The starting design is a nanobody that sits on NifZ, a nitrogen fixation protein from Pseudomonadota, using all three CDR loops and a little of its framework.

Target sequence: MMDLRLPRFDWGLTVRACDDIFNDGTYPGEAEGALLVAKDSPGEIVRVGHHEEGNMPLYLVEFANGMVVGCLEEEILPVEGQKP

Starting nanobody: EVQLLESGGGLVQPGGSLRLSCAASGFTIRHYYMSWVRQAPGKGPEWVSGISRIIGITYYARSVKGRFTISRDNSKNTLYLQMNSLRAEDTAVYYCARELVRGPVPDEFRGSDYRGQGTLVTVSS

This is the structural model for those sequences.
Amino acid sequence: MMDLRLPRFDWGLTVRACDDIFNDGTYPGEAEGALLVAKDSPGEIVRVGHHEEGNMPLYLVEFANGMVVGCLEEEILPVEGQKP
Amino acid sequence: EVQLLESGGGLVQPGGSLRLSCAASGFTIRHYYMSWVRQAPGKGPEWVSGISRIIGITYYARSVKGRFTISRDNSKNTLYLQMNSLRAEDTAVYYCARELVRGPVPDEFRGSDYRGQGTLVTVSS
């Protein structure tokens, strides 16, 4: 029986990428290993989910470059002072 | 070519210890959430442990917490599972996996990426 990890963040939260985020091959239209999101890029959480096979929260984040990218909880941080 | 090679399994008595290794090639393990999953005979896969990519935060299934320790050595591109205080119910084939998460819709891209044959751990008196 798997003990689910609860997400720390909710949809609508403004976040930034805390490291470069590369394509693991599952983002369509980009090569595996391509840079999808640069460190410090701002974005907004548009969906919170759970990756059952890996037992981890999964966040879909729309970044300022217009891409909606699956992110691990550790890869995003709330923007201090949450600005509109 | 992405490859994962699990090793370190064997026959051990209850209360014993084993250290599993997962040598990765064709990708950099630091860029992925990595996990160990086990499959006992006649049962479905059971997630055992995971380690985060950036700072190495570790997570464990309730059944193994306090007994197992996941770790990695980025310079050797290798994932480890130290298994202590082994019990008969830990008997399984153990696999390592990289977790694939980037796609814009969760179900379209969900899955653990298994590439190895696993390594058998048998705990028997």
């Amino acid at each position: 029986m798997m003990d689910l990890r609860l997400p720390r963040f909710d949809w609508g939260l403004t976040v930034r990428a805390c490291d470069d985020i590369f394509n693991d091959g599952t983002y369509p239209g980009e090569a595996e290993g391509a840079l999808l999101v640069a460190k410090d890029s701002p974005g907004e959480i548009v969906r919170v989910g759970h990756h059952e096979e890996g037992n981890m929260p999964l966040y879909l984040v729309e970044f300022a470059n217009g891409m909606v990218v699956g992110c691990l909880e550790e890869e995003i941080l709330p923007v201090e002072g949450q600005k509109p | 070519e992405v490859q994962l090679l699990e090793s370190g399994g064997g026959l051990v008595q209850p209360g014993g210890s084993l250290r599993l290794s997962c040598a990765a090639s064709g990708f950099t393990i630091r860029h992925y959430y990595m996990s160990w999953v086990r499959q006992a005979p006649g049962k479905g896969p059971e997630w055992v442990s995971g380690i985060s990519r950036i700072i190495g935060i570790t997570y464990y299934a309730r059944s193994v917490k306090g007994r197992f320790t996941i770790s990695r050595d980025n310079s050797k591109n290798t994932l480890y599972l130290q298994m202590n205080s082994l019990r008969a119910e830990d008997t399984a084939v153990y696999y390592c996996a990289r977790e694939l998460v980037r796609g814009p819709v969760p179900d379209e891209f969900r899955g653990s990426d298994y590439r190895g044959q696993g390594t058998l751990v048998t705990v028997s008196s």

Numbering runs sequentially along each chain. The binder's CDR3 lies along the target loop around D24, CDR2 meets the target's acidic E74 and E75, and CDR1 reaches target G54 and M56. All structures and binding effects here are computed, so experiments might show something different.

## Design 1: CDR1 and CDR3

Binder Y33 touches target G54, M56 and L72, while binder R102 pairs with target E75 and hydrogen-bonds to the backbone of F22 and G70. What does Y33→G/R102→L do?

Predicted affinity falls sharply, and the nanobody can no longer be placed reliably. Losing both the ring and the arginine's polar network probably removes important anchors, though their shares cannot be separated.

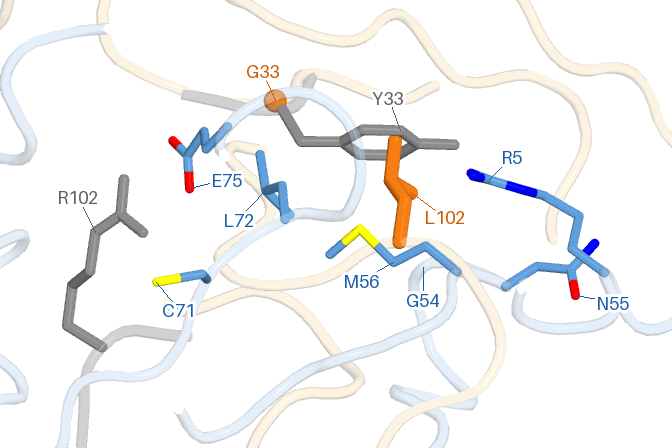
R102→L/Y33→G is overlaid on the earlier pose near target M56, L72 and E75, with old side chains gray, new ones orange and target residues blue. Here and below, any dashes link polar atoms that lie close in one sampled model; the text counts only contacts that most of the models share.

## Design 2: CDR2 hydroxyls

Binder S52 hydrogen-bonds to target E74, and binder Y59 to target R5. How does S52→Y/Y59→L fare?

It brings a predicted loss, so the starting design stays. With no dependable pose, crowding by the new tyrosine and a missing bond to R5 are only possible explanations.

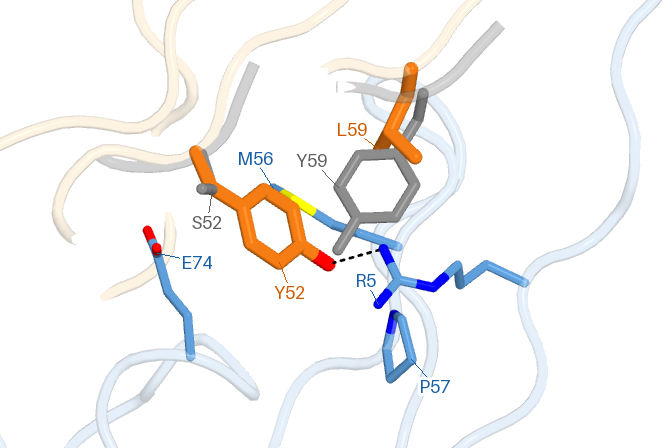
S52→Y/Y59→L is shown beside target R5, M56 and E74.

## Design 3: CDR3 acids

Binder E99 hydrogen-bonds to target H51 and rests against G54 and M56; binder D113 has no stable partner. What follows from E99→I/D113→S?

Predicted affinity rises, and both edits carry forward. I99 lies against target H51, E53, G54 and M56, and S113 hydrogen-bonds to E53, which binder S35 and V37 now also reach. Removing negative charge plausibly lets this target glutamate settle closer.

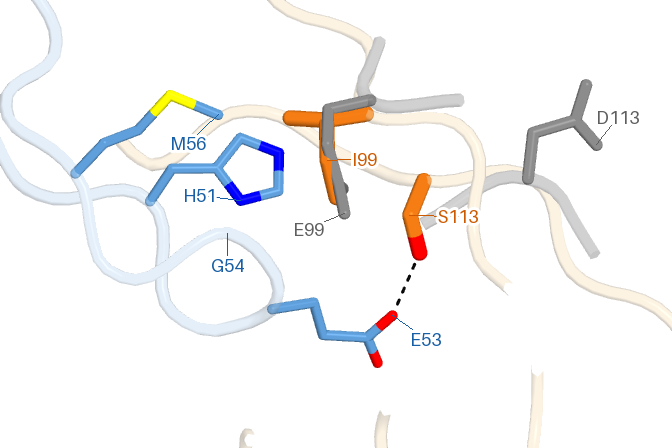
E99→I/D113→S appears with target H51, E53, G54 and M56.

## Design 4: along CDR3

Binder I99 occupies that same patch, G103 bonds through its backbone to target T26, and binder F109 covers the target strands at R47–G49 and L58–L60. Does I99→N/G103→E/F109→V matter?

Predicted affinity is about unchanged, and the edits are dropped. N99 retains target H51 and M56, E103 leans on T26, and V109 keeps most strand contacts. Small gains and losses may cancel.

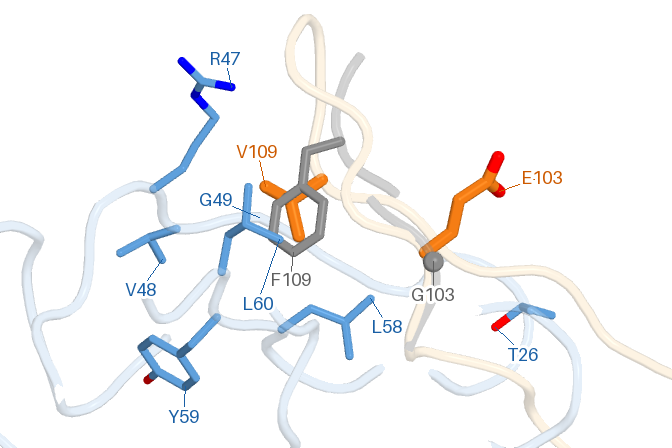
F109→V/G103→E is drawn with target T26, R47 and L58.

## Design 5: positions 59 and 103

In the best design so far, binder Y59 rests on target R5, and binder G103 still bonds to target T26. What about Y59→W/G103→E?

This pair is predicted to boost binding and is kept. W59 stays against R5, while E103 preserves the backbone bond and adds packing with T26. Larger side chains may cover more surface, but neither edit is tested alone.

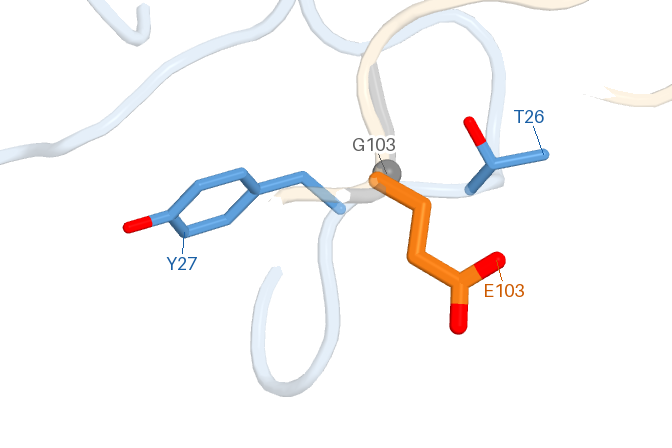
G103→E is shown next to target T26 and Y27.

## Design 6: positions 102, 106 and 113

Binder R102 links the target's D24 loop to E75. Binder P106 bonds through its backbone to target R47, and binder S113 bonds to target E53. Where does R102→S/P106→W/S113→K lead?

The result is a large predicted loss. S102 bonds to target D24 and G70 but lacks the salt bridge and broad packing, and K113 loses hold of E53. W106 spreads over the target strands, apparently without compensating.

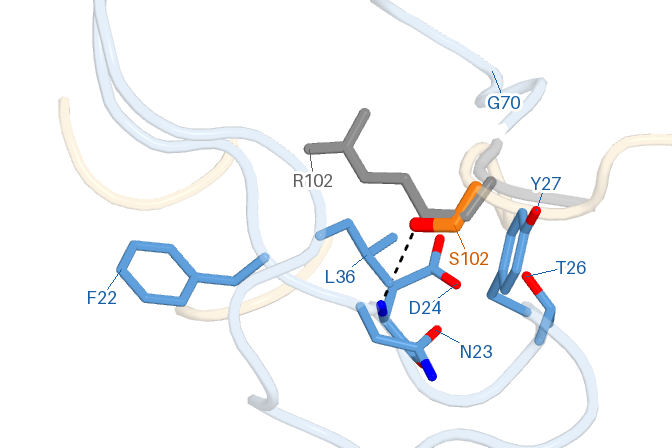
R102→S appears among target F22, D24, T26 and G70.

## Design 7: positions 101 and 107

Binder V101 nestles against target L58 and L72, its backbone bonded to D24, while binder D107 only grazes target R47. What comes of V101→I/D107→G?

Predicted affinity holds roughly steady, and neither edit is retained. I101 additionally reaches target G70 and C71, and the backbone of G107 bonds to R47. Extra contacts need not mean a predicted gain.

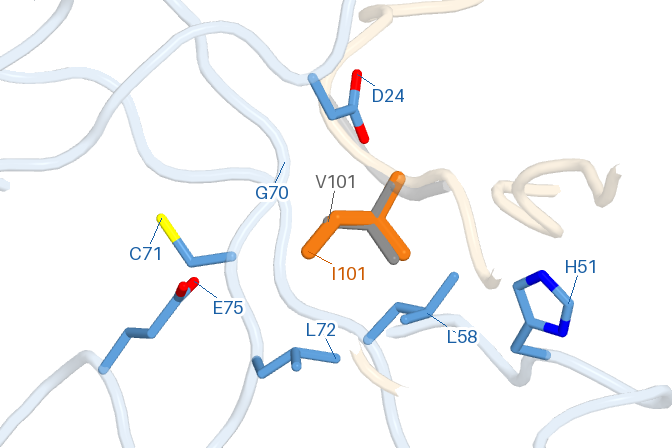
V101→I is drawn with target L58, G70, C71 and L72.

## Design 8: positions 99 and 113

Binder I99 and S113 both touch target E53, the serine through a hydrogen bond. How does the interface respond to I99→V/S113→D?

Predicted affinity decreases. V99 keeps only target H51 and M56, and D113 has no lasting contact. Since N99 had similarly reduced contacts in design 4 without an overall loss, repulsion between D113 and E53 is the likelier cause.

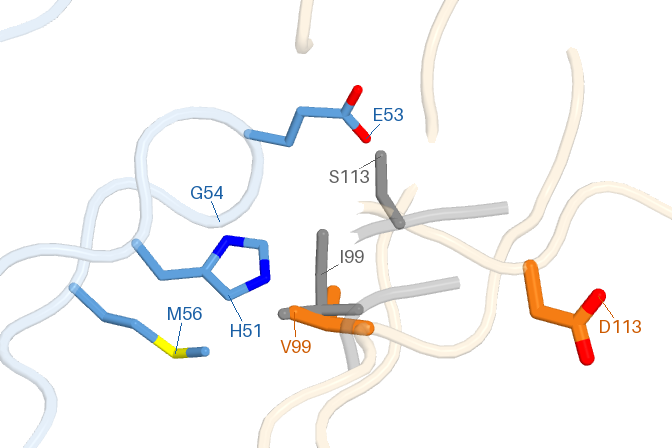
I99→V/S113→D is shown near target H51, E53 and M56.

## Design 9: positions 33, 100 and 103

Binder Y33 bonds to the backbone of target G54 and touches M56. Binder L100 meets target D24 and T26, and binder E103 also meets T26. What does Y33→T/L100→N/E103→D bring?

Predicted affinity increases, making this the best design so far. T33 retains only M56, while N100 and D103 keep their predecessors' partners. In CDR2, binder S52 and I54 gain contacts with target E74, and binder R53 with target D20. A smaller residue 33 might let CDR2 settle closer, though no edit is isolated.

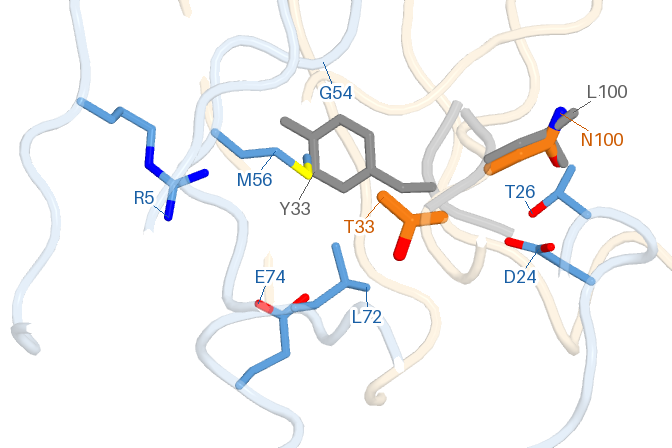
Y33→T/L100→N appears with target D24, T26, G54 and M56.

## Design 10: aromatic positions

Binder Y32 lies on target D24 and hydrogen-bonds to E32; binder W59 now spans target R5, M56 and E74. What happens with Y32→F/W59→Y?

Predicted affinity falls. F32 keeps D24 but has no hydroxyl for E32, and the binder's Y59 reaches only R5. Either missing interaction could contribute.

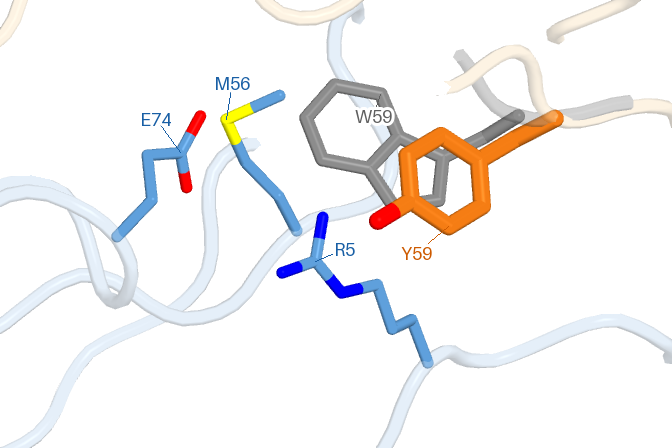
W59→Y is shown against target R5, M56 and E74.

## Design 11: small side chains

Binder S35 hydrogen-bonds to the backbone of target E53, and binder G111 just brushes target H51 and L58. How does S35→A/G111→I turn out?

It is predicted to diminish binding greatly. A35 cannot make the side-chain bond, and I111 presses against target H51 and E52. The lost bond may matter, or CDR3 may need glycine's small size and flexibility here.

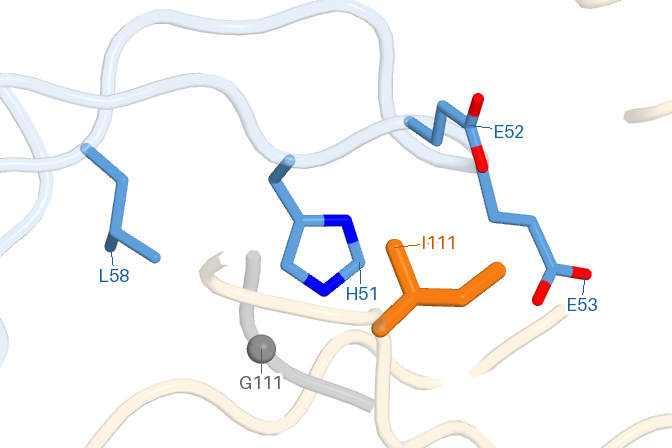
G111→I is drawn beside target H51, E52, E53 and L58.

## Design 12: arginines

Binder R53 and R102 both form salt bridges with target E75 and bond to the target backbone, R53 at D20 and R102 at F22 and G70. What is the effect of R53→K/R102→Y?

Predicted affinity falls steeply. K53 keeps its salt bridge but loses D20. Y102 hydrogen-bonds to E75, giving up the charge pairing and backbone bonds. Arginine's ability to supply both probably suits this acidic surface.

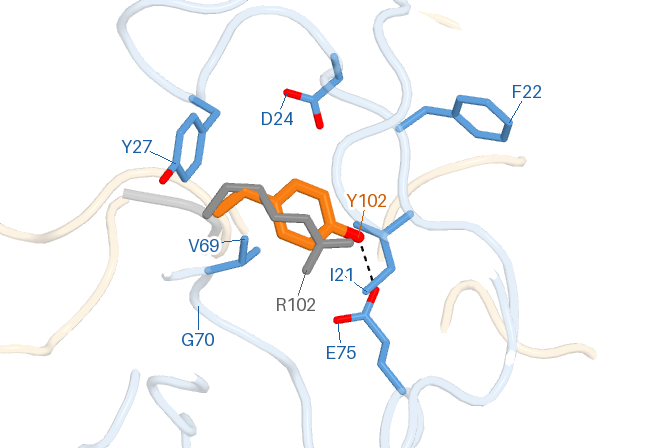
R102→Y appears among target I21, Y27, V69 and E75.

## Design 13: hydrophobic positions

Binder V101 touches target L58 and L72, while binder F109 stretches across the target strands to G70. What does V101→F/F109→L change?

A large predicted loss follows. F101 adds target C71, L109 keeps most strand contacts, and CDR2 loses contacts with target D20, E74 and E75. Because design 4 tolerated a smaller residue 109, the bulk of F101 is the stronger suspect.

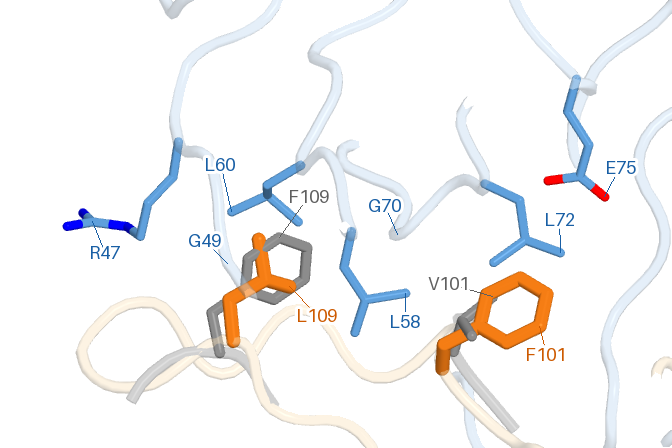
F109→L/V101→F is shown with target R47, L58, L60 and L72.

## Design 14: across the CDRs

Binder Y32 bonds to target E32, binder W59 covers target R5, M56 and E74, and binder N100 meets target D24 and T26. How does Y32→H/W59→Y/N100→L compare?

Predicted affinity decreases greatly. H32 loses the E32 bond, and the binder's Y59 keeps only R5. L100 touches the same partners as before, but binder R102 loses its backbone bond to target D24. These disturbances may add up.

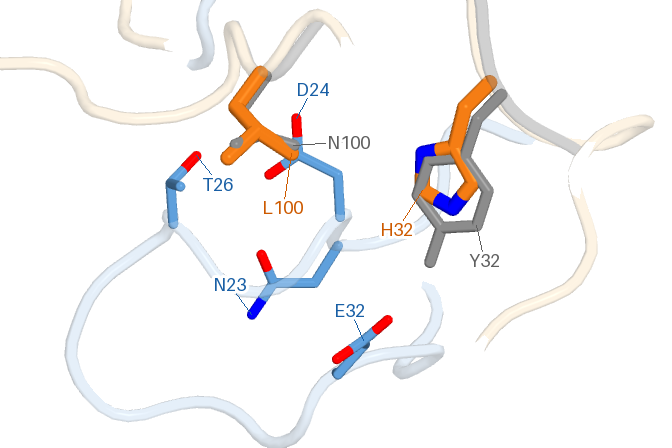
N100→L/Y32→H is drawn near target D24, T26 and E32.

## Design 15: positions 59 and 100

Binder W59 and N100 start from those same contacts, around target R5 and D24 respectively. What if W59→Y/N100→L is made with Y32 left in place?

Predicted affinity again falls, though less severely. The binder's Y59 has no stable contact, while L100 retains D24 and T26. The comparison suggests that Y32→H added to the previous loss. W59→Y is shared by designs 10, 14 and 15, which points toward tryptophan without proving it.

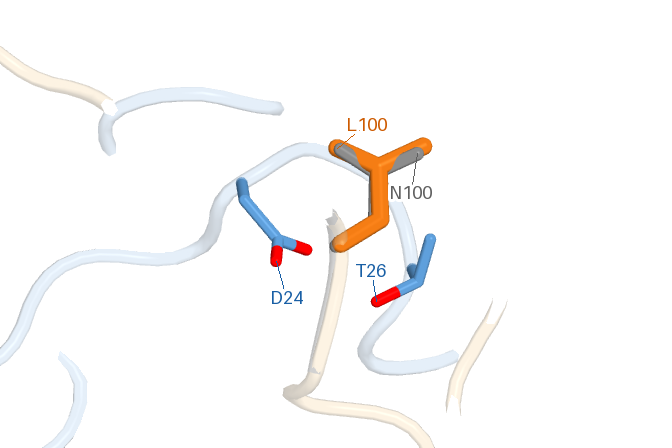
N100→L appears beside target D24 and T26.

## Design 16: positions 54, 98 and 102

Binder I54 touches target E74, binder R98 engages target D24 and E32, and binder R102 joins the target's D24 loop to E75. What results from I54→K/R98→K/R102→D?

The predicted loss is large. K54 finds a salt bridge with target D19, but K98 loses both partners. D102 gives up E75 and puts a negative charge beside target D24, which probably repels it.

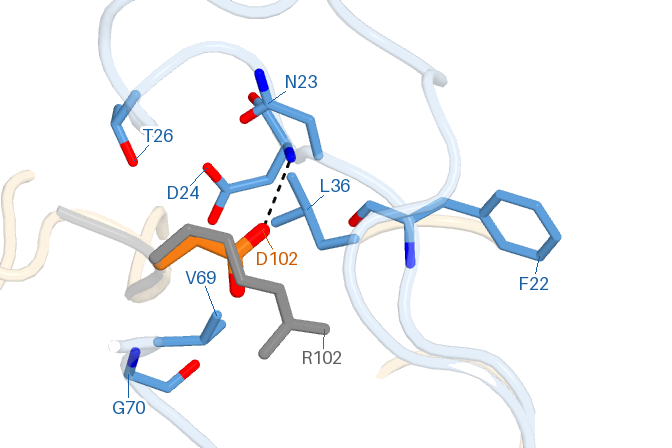
R102→D is shown among target D24, T26, L36 and G70.

## What the target wants

Design 9 is the best overall, with a confidently modelled interface and a large predicted gain over the start. It carries Y33→T/Y59→W/E99→I/L100→N/G103→D/D113→S.

Final nanobody: EVQLLESGGGLVQPGGSLRLSCAASGFTIRHYTMSWVRQAPGKGPEWVSGISRIIGITWYARSVKGRFTISRDNSKNTLYLQMNSLRAEDTAVYYCARINVRDPVPDEFRGSSYRGQGTLVTVSS

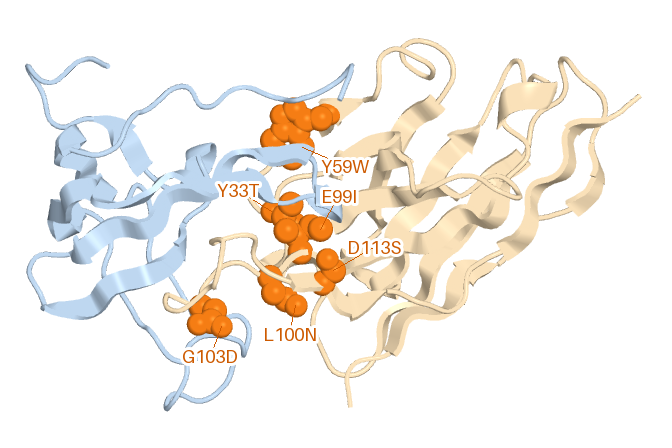
The whole final complex shows the target in pale blue, the binder in pale orange and the side chains changed from the start as orange spheres.

The predictions favor arginines facing the target's acids: binder R102 between the D24 loop and E75, supported by binder R53 and R98. Every design replacing R102 suffers a large predicted loss, although each includes other edits. Near target E53, they favor small neutral hydroxyls at binder 35 and 113, and an uncharged residue 99.

Elsewhere on the binder, they favor tyrosine at 32 to bond with target E32, tryptophan at 59 for broad packing, and T33, N100 and D103 as a set. The target's strands suit valine or isoleucine at binder 101 and a hydrophobic residue at 109. The predictions argue against acids at binder 102 or 113 and, more tentatively, against an aromatic ring at 101 or bulk at 111.